# Mutational analysis of a nanobody designed against MutS

The target is the DNA mismatch repair protein MutS from Mycoplasmatota, of which the sequence used here may be a single domain. The site is largely helical and intersperses glutamates with aromatic and aliphatic side chains. A binder therefore has to cover nonpolar surface while giving the nearby carboxylates either hydrogen-bond partners or access to water.

Target sequence: MFCIDLHGYDVNQAISKLEIALFEAQEQGYDMLEIITGNGMGVLKVVVEEYLREGNYEWEIERQGVYLVYLQN

Starting nanobody (VHH, 118 residues): QVQLQESGGGLVQAGGSLRLSCAASAANIKLPYIGWYRQAPGKERAAAAAAGPHGGTYAADSVKGRFTISRDNAKNTVYLQMNSLKPEDTAVYYCAARDGGALGFKYWGQGTQVTVSS

Backbone model:
């Protein structure tokens, strides 16, 4: 499973890393991407969910601070 | 419909450099990723480099350190600086763009030939 850990990054760094992780996971043929944002009420949760929604990704919250994105190949 | 226009290909000696440009001319399309794919004779088309609108960049391991991608979001233009070129970089280079998200690349340029001679 492709996994990226965004906790500890500021918003700009996190989104830059997320966009490349999504690209790379799709290019390598992965079925899913796991995203770790960390705990709490940080802005990362808001911006990651907004990014995924705007991109029409199919995704779910696996558990607090962890997202699963389903990738189409 | 998005139109992609590549420029900058050509013949170059090994060790040389080329700079490719790709301009996207579409209205009403958000293009979070614009990138370069290449296809060498007898091989599948593969990603060489890509840039997202938030500053993220990707480069394949075979070109890391030699190819640098940059993006001008105001012009919807991506540049690929190719340095230290090798004969194995010989390929047709295609500019490609994805609308956001999960849909994959929908728009492709016609390709520009890069030939690296020894």
């Amino acid at each position: 499973m492709f996994c990226i850990d965004l906790h500890g990054y500021d918003v700009n760094q996190a989104i830059s890393k997320l966009e490349i992780a999504l690209f790379e996971a799709q290019e390598q043929g992965y079925d899913m991407l796991e995203i770790i944002t960390g705990n709490g009420m940080g802005v990362l949760k808001v911006v990651v969910e907004e990014y995924l929604r705007e991109g029409n990704y199919e995704w779910e919250i696996e558990r607090q601070g962890v997202y699963l994105v389903y990738l189409q190949n | 419909q998005v139109q992609l226009q590549e420029s900058g290909g050509g013949l170059v000696q090994a060790g040389g450099s080329l700079r490719l440009s790709c301009a996207a001319s579409a209205a009403n399309i958000k293009l979070p990723y614009i990138g370069w794919y290449r296809q060498a004779p007898g091989k599948e088309r593969a990603a060489a480099a890509a840039a997202g609108p938030h500053g993220g960049t990707y480069a394949a391991d075979s070109v890391k350190g030699r190819f640098t991608i940059s993006r001008d979001n105001a012009k919807n233009t991506v540049y690929l600086q190719m340095n230290s070129l090798k004969p194995e970089d010989t390929a047709v280079y295609y500019c490609a763009a994805r609308d956001g998200g999960a849909l994959g690349f929908k728009y492709w340029g016609q390709g520009t030939q890069v030939t690296v001679s020894s």

All structures and effects on binding described here come from computation, not from experiment. Numbering is sequential along each chain and follows no antibody scheme. Target residues are labelled as such, and all others belong to the binder.

In the starting model, Tyr33, Ala47, Ala50, Tyr58 and Phe105 gather around target Phe23. The CDR2 backbone hydrogen-bonds to target Glu19, framework Tyr37 to target Glu27, and CDR3 Arg98 to target Gln26. Each mutant is made from and compared with the working design, the best sequence up to that point.

## 1. Gly55 to Tyr, Gly101 to Leu and Ala102 to Leu

By the model's reckoning, this triple mutant binds more weakly than the working design. Originally, the Gly55 backbone in CDR2 bonds to target Glu19. In CDR3, Gly101 grazes the surface, while Ala102 pairs with the backbone of target Gly55 and rests on target Tyr57. The mutant cannot be placed reliably. Larger side chains may crowd these close approaches, but no single mutation can be blamed.

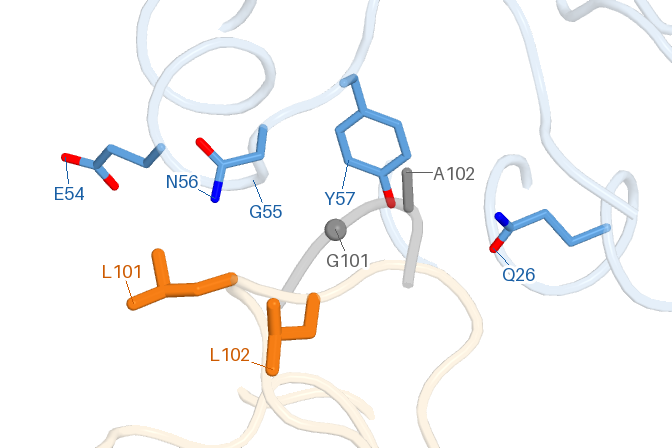
Ala102 to Leu and Gly101 to Leu are overlaid on the earlier pose, with old side chains in gray, new ones in orange, and target residues including Gln26, Gly55 and Tyr57 in blue. Only one of the repeated predictions is pictured each time, with dashes for its possible hydrogen bonds; a bond that most other predictions lack is treated as absent in the text.

## 2. Tyr58 to Asn

Predicted binding is impaired by Tyr58 to Asn. The CDR2 tyrosine lies against target Ile20, Phe23 and Glu24, whereas the mutant has no dependable pose. A short, polar amide probably cannot replace the ring's broad packing surface.

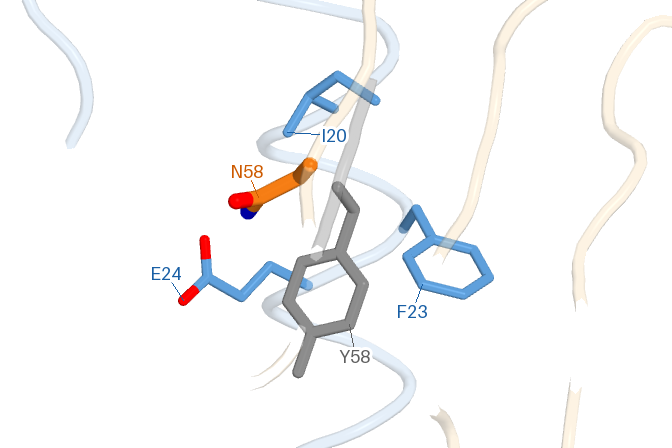
Tyr58 to Asn is overlaid on the earlier pose beside target Ile20, Phe23 and Glu24.

## 3. Pro32 to Gln, Tyr33 to Phe and Pro53 to Ile

Given these three mutations, the mutant is expected to far surpass the working design in binding, and all three are carried forward. In CDR1, Pro32 has no steady contact, but Gln32 packs against and hydrogen-bonds to target Tyr51. Phe33 still covers target Glu19 and Phe23, giving up the tyrosine's bonds to target Tyr51 and the target Glu19 backbone. In CDR2, Ile53 gains a backbone hydrogen bond to target Glu19, plausibly because it has the amide hydrogen that proline lacks.

Nearby, Lys30 gains a salt bridge to target Glu54. His54 transfers its side-chain bond and packing from target Glu19 to target Glu54 and loses a backbone bond to target Ser16. The gain cannot be apportioned among the mutations.

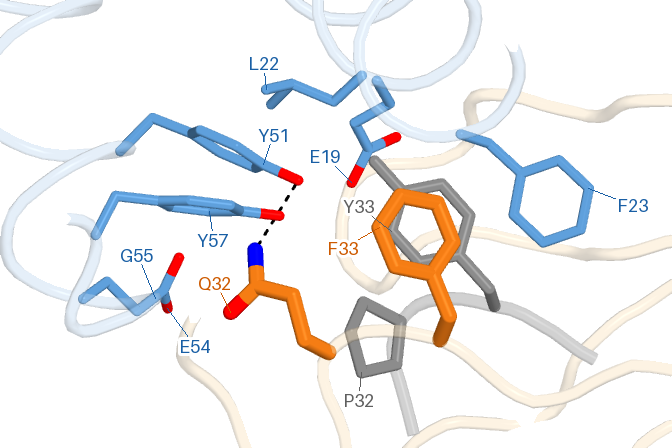
Tyr33 to Phe and Pro32 to Gln appear with target residues including Glu19, Phe23, Tyr51 and Glu54.

## 4. Gly52 to Trp, Gly56 to Ser and Gly100 to Asn

The modelled interaction of this triple mutant loses much strength against the working design. Before mutation, Gly52 skims target Glu19, the Gly56 backbone bonds to it, and Gly100 in CDR3 brushes target Gly55. No reliable complex emerges afterward. An indole may be too large for the CDR2 turn, though its effect is not isolated.

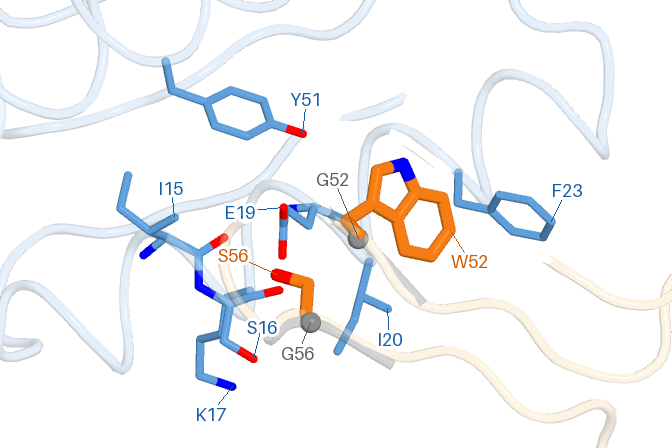
Gly52 to Trp and Gly56 to Ser are overlaid on the earlier pose near target Ser16, Glu19, Ile20 and Phe23.

## 5. Tyr58 to Asn

For Tyr58 to Asn in the updated working design, the predicted outcome is again a loss of affinity. Asn58 still touches target Phe23 but no longer reaches target Glu24, and Ala47 loses its contact with target Phe23. The agreement between two backgrounds suggests that the ring matters here.

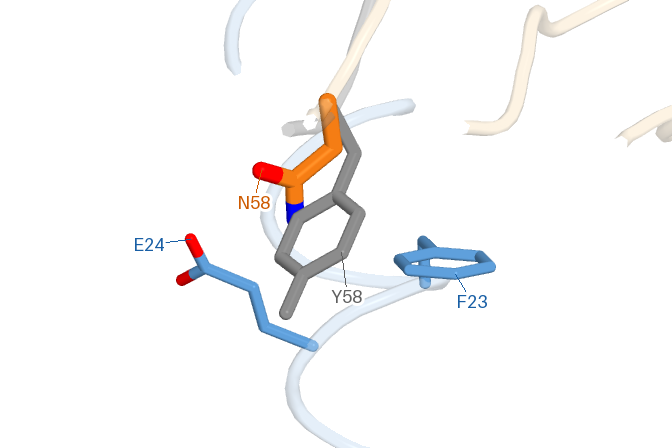
Tyr58 to Asn is shown with target Phe23 and Glu24.

## 6. Gly56 to Asn, Tyr58 to Leu and Phe105 to Ile

The model rates this triple mutant a far weaker binder than the working design. It alters Gly56, whose backbone bonds to target Glu19, and removes the CDR2 and CDR3 rings that meet target Phe23. Its pose is uncertain. Branched aliphatic groups may cover the phenylalanine less well, but the change at position 56 could equally be responsible.

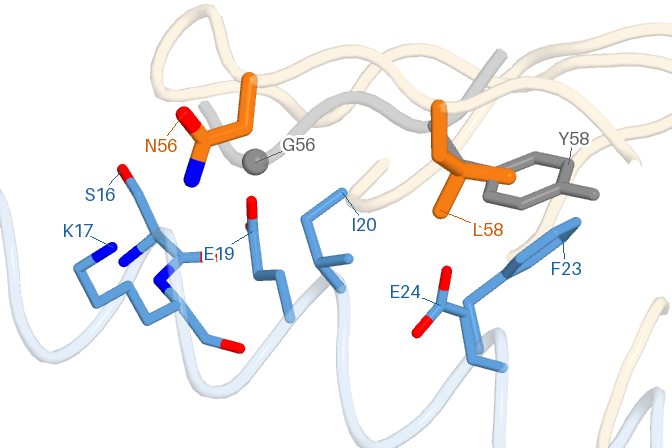
Gly56 to Asn and Tyr58 to Leu appear with target residues including Glu19, Ile20, Phe23 and Glu24.

## 7. Gly56 to Arg

Computed binding is severely impaired by Gly56 to Arg. Glycine brings its backbone within bonding distance of target Glu19, while the arginine mutant finds no well-defined pose. An opposite charge near the glutamate is apparently not enough, perhaps because the long side chain fits poorly.

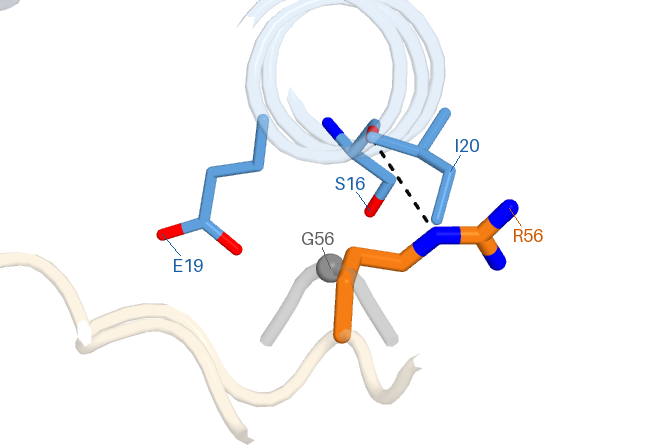
Gly56 to Arg is shown with target Ser16, Glu19 and Ile20.

## 8. Gly52 to Glu

With Gly52 to Glu, the mutant is expected to fall far short of the working design in binding. Gly52 makes only marginal contact with target Glu19, and the mutant's contacts cannot be assigned. The new carboxylate probably crowds the loop and repels that glutamate, so even a lightly contacting position can be constrained.

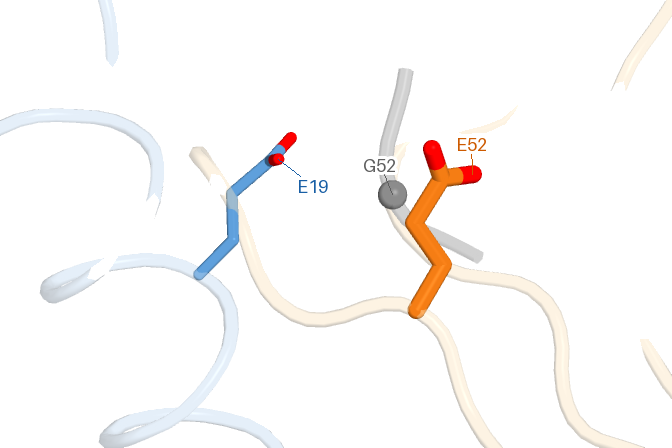
Gly52 to Glu is overlaid on the earlier pose next to target Glu19.

## 9. Gly55 to Arg

The predicted interaction of the Gly55 to Arg mutant is much weaker than that of the working design. Arg55 leans on target Ile15 but loses the glycine's backbone bond to target Glu19, and His54 disengages from target Glu54. The new packing seems a poor exchange for those polar contacts.

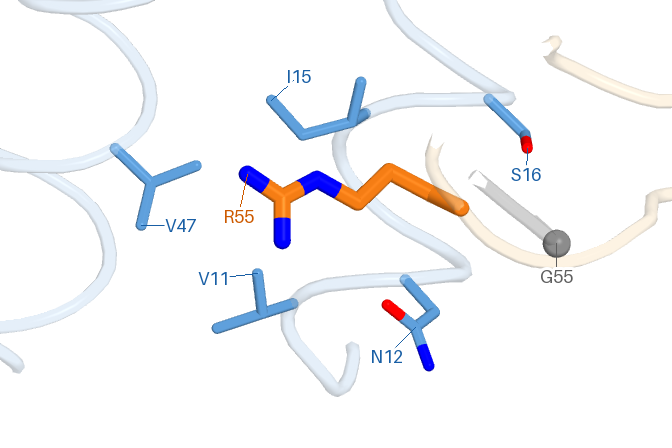
Gly55 to Arg is shown near target Asn12, Ile15 and Ser16, with the old binder overlaid on the new pose.

## 10. Gly56 to Asp

For Gly56 to Asp, the prediction is essentially no change in affinity, and the mutation is not kept. The binder shifts, and position 56 exchanges its bond to target Glu19 for hydrogen bonds and packing with target Ser16 and a salt bridge to target Lys17. Phe33, Tyr37 and His54 gain packing, but Lys30 parts from target Glu54 and Gln32 from target Tyr51. Gains and losses appear to cancel.

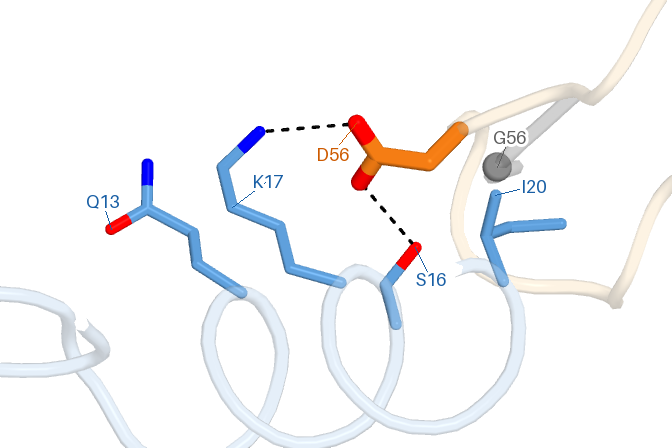
Gly56 to Asp is shown with target Gln13, Ser16, Lys17 and Ile20, with the old binder overlaid on the new pose.

## 11. Tyr58 to Phe

By the model's estimate, the Tyr58 to Phe mutant binds about as well as the working design, which retains tyrosine. Phe58 preserves the packing against target Phe23 and Glu24, although Arg98 loses a hydrogen bond to target Tyr57. Together with the asparagine mutants, this suggests that the ring contributes and the hydroxyl is dispensable.

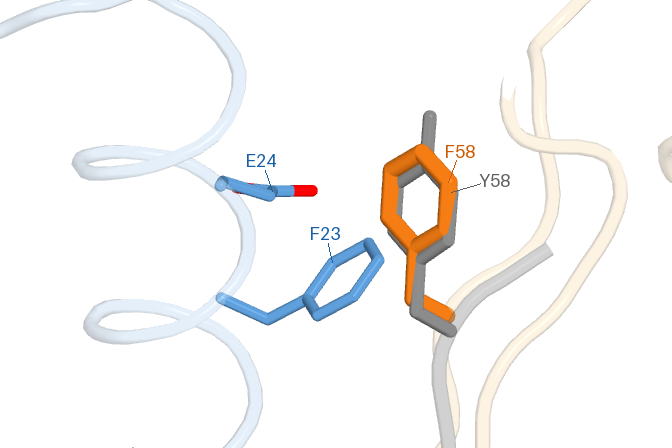
Tyr58 to Phe is shown with target Phe23 and Glu24.

## 12. Arg98 to Gln

Predicted binding is improved by Arg98 to Gln, which joins the working design. The CDR3 arginine hydrogen-bonds to target Gln26 and Tyr57. Glutamine keeps only the bond to target Gln26, while Gln32 gains packing against target Tyr57. A shorter, neutral side chain may cost less to desolvate and let its neighbours settle closer.

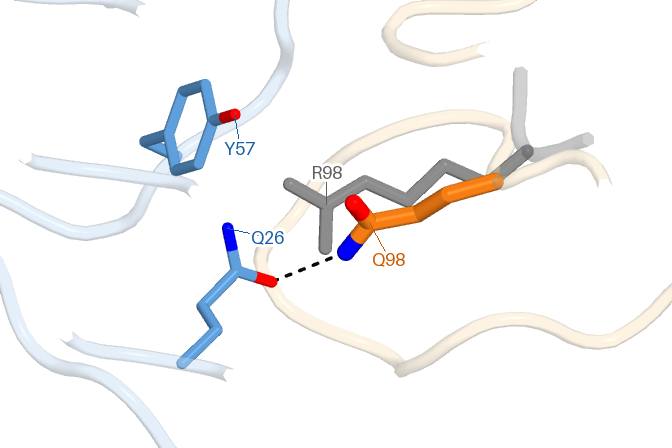
Arg98 to Gln is shown with target Gln26 and Tyr57.

## 13. Gly56 to Tyr

Given Gly56 to Tyr, binding is expected to fall far below that of the working design. Tyr56 keeps the backbone bond to target Glu19 and adds packing against target Glu19, Ile20 and Phe23. However, packing is lost between Gln32 and target Tyr57, Ala47 and target Phe23, and His54 and target Glu54. The ring may act as a wedge that loosens the wider interface.

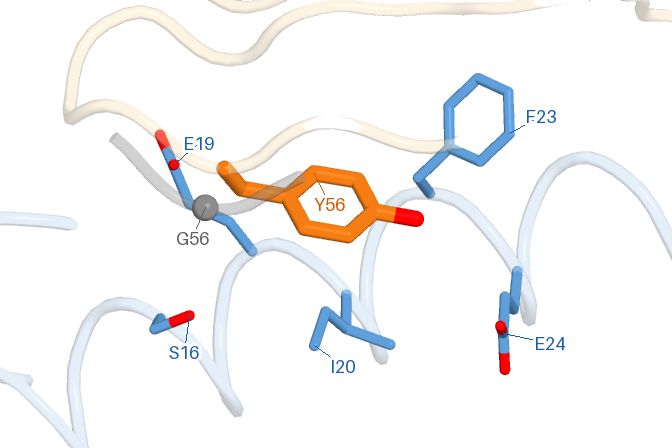
Gly56 to Tyr appears with target residues including Glu19, Ile20 and Phe23.

## 14. His54 to Leu

The modelled interaction of the His54 to Leu mutant roughly keeps the strength of the working design, so histidine stays. Leucine preserves this CDR2 position's packing against target Ile15 and Tyr51 and its backbone bond to target Glu19. Its contacts with target Glu54 disappear, as does that of Ala102 with target Tyr57. The imidazole's hydrogen bond thus appears inessential.

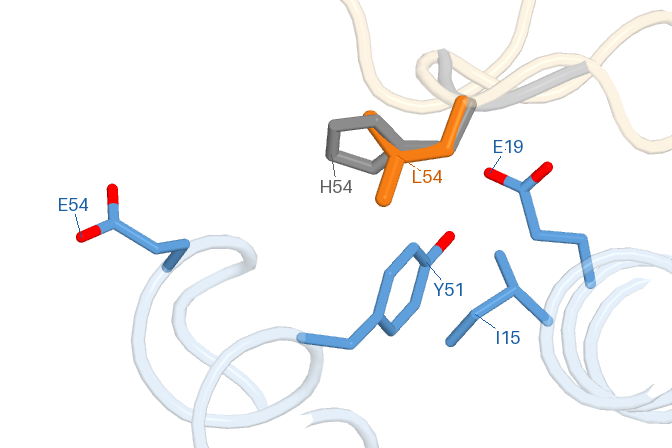
His54 to Leu is shown with target Ile15, Glu19, Tyr51 and Glu54.

## 15. Gly52 to Ile, Gly56 to Asp and Leu103 to Phe

For these three mutations, the predicted outcome is a large loss of affinity. Beforehand, Gly52 lies beside target Glu19, Gly56 bonds to it, and Leu103 in CDR3 only grazes target Gln26. The mutant has no trustworthy pose. Asp56 alone is tolerated in mutant 10, which points toward Ile52, Phe103 or the combination, although the background also differs at position 98.

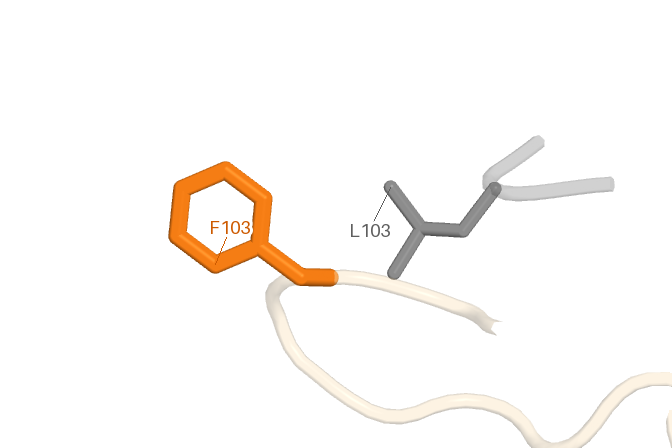
Leu103 to Phe is overlaid on the earlier pose, with no target residue near enough to be drawn.

## 16. Ala50 to Leu, Ile53 to Val and Gly101 to Thr

According to the model, this triple mutant is a far weaker binder than the working design. In the parent, Ala50 abuts target Phe23, and the backbones of Ile53 and Gly101 bond to target Glu19 and target Gly55, respectively. Added bulk at position 50 or 101 could obstruct these contacts, but without a reliable pose the cause is unresolved.

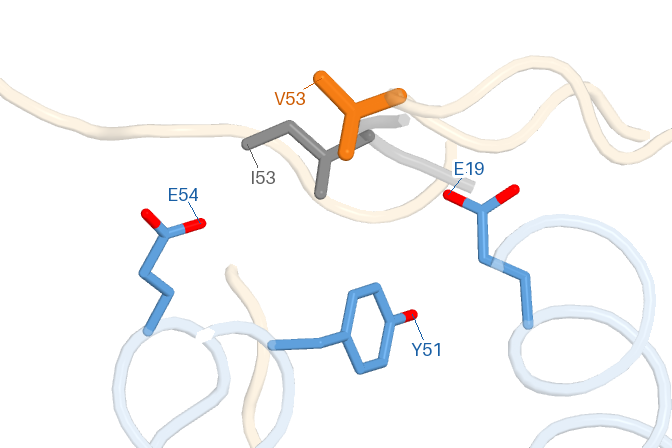
Ile53 to Val is shown with target Glu19, Tyr51 and Glu54.

## 17. Gly56 to Arg

With Gln98 now present, Gly56 to Arg again severely impairs predicted binding. The glycine backbone bonds to target Glu19, and the mutant once more cannot be positioned with confidence, consistent with a poor local fit for arginine.

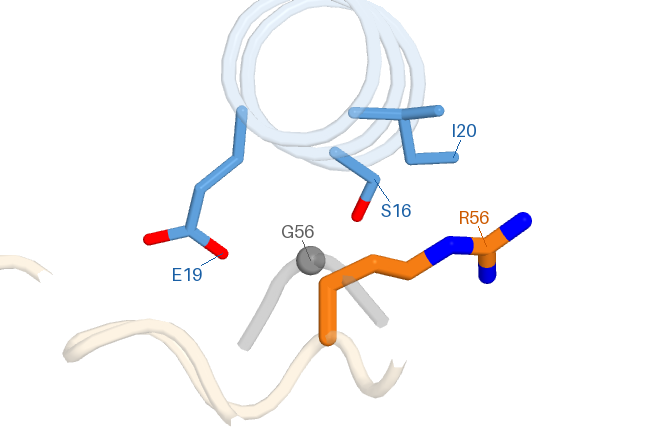
Gly56 to Arg is drawn beside target Ser16, Glu19 and Ile20.

## The resulting design and the preferences of the site

The best design is mutant 12, which carries Pro32 to Gln, Tyr33 to Phe, Pro53 to Ile and Arg98 to Gln. It is predicted to bind far better than the starting nanobody, and its interface is modelled with confidence.

Final sequence: QVQLQESGGGLVQAGGSLRLSCAASAANIKLQFIGWYRQAPGKERAAAAAAGIHGGTYAADSVKGRFTISRDNAKNTVYLQMNSLKPEDTAVYYCAAQDGGALGFKYWGQGTQVTVSS

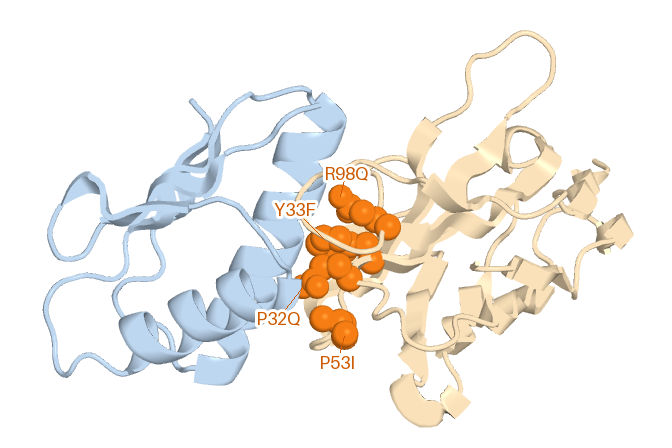
The final complex is shown with the target in pale blue, the binder in pale orange, and side chains that differ from the start as orange spheres.

The predictions favor a binder that meets target Glu19 with the backbone of residues 53 to 56 and surrounds target Phe23 with the rings of Phe33, Tyr58 and Phe105 and the small Ala47 and Ala50. Position 58 accepts tyrosine or phenylalanine, and position 54 histidine or leucine. At the rim, the models favor neutral glutamine over arginine at position 98, facing target Gln26. They also pair Lys30 with target Glu54, Gln32 with target Tyr51, Tyr37 with target Glu27 and the Gly101 backbone with target Gly55, though none of these positions is tested alone. Gln32, Phe33 and Ile53 are supported only as a set.

The predictions disfavor asparagine at position 58 and bulky replacements for binder Gly52, Gly55 and Gly56, including arginines near target Glu19. Of the substitutions tried at these glycines, only aspartate at position 56 breaks even, and it does so in a shifted pose. Glycine remains the best-supported choice at all three.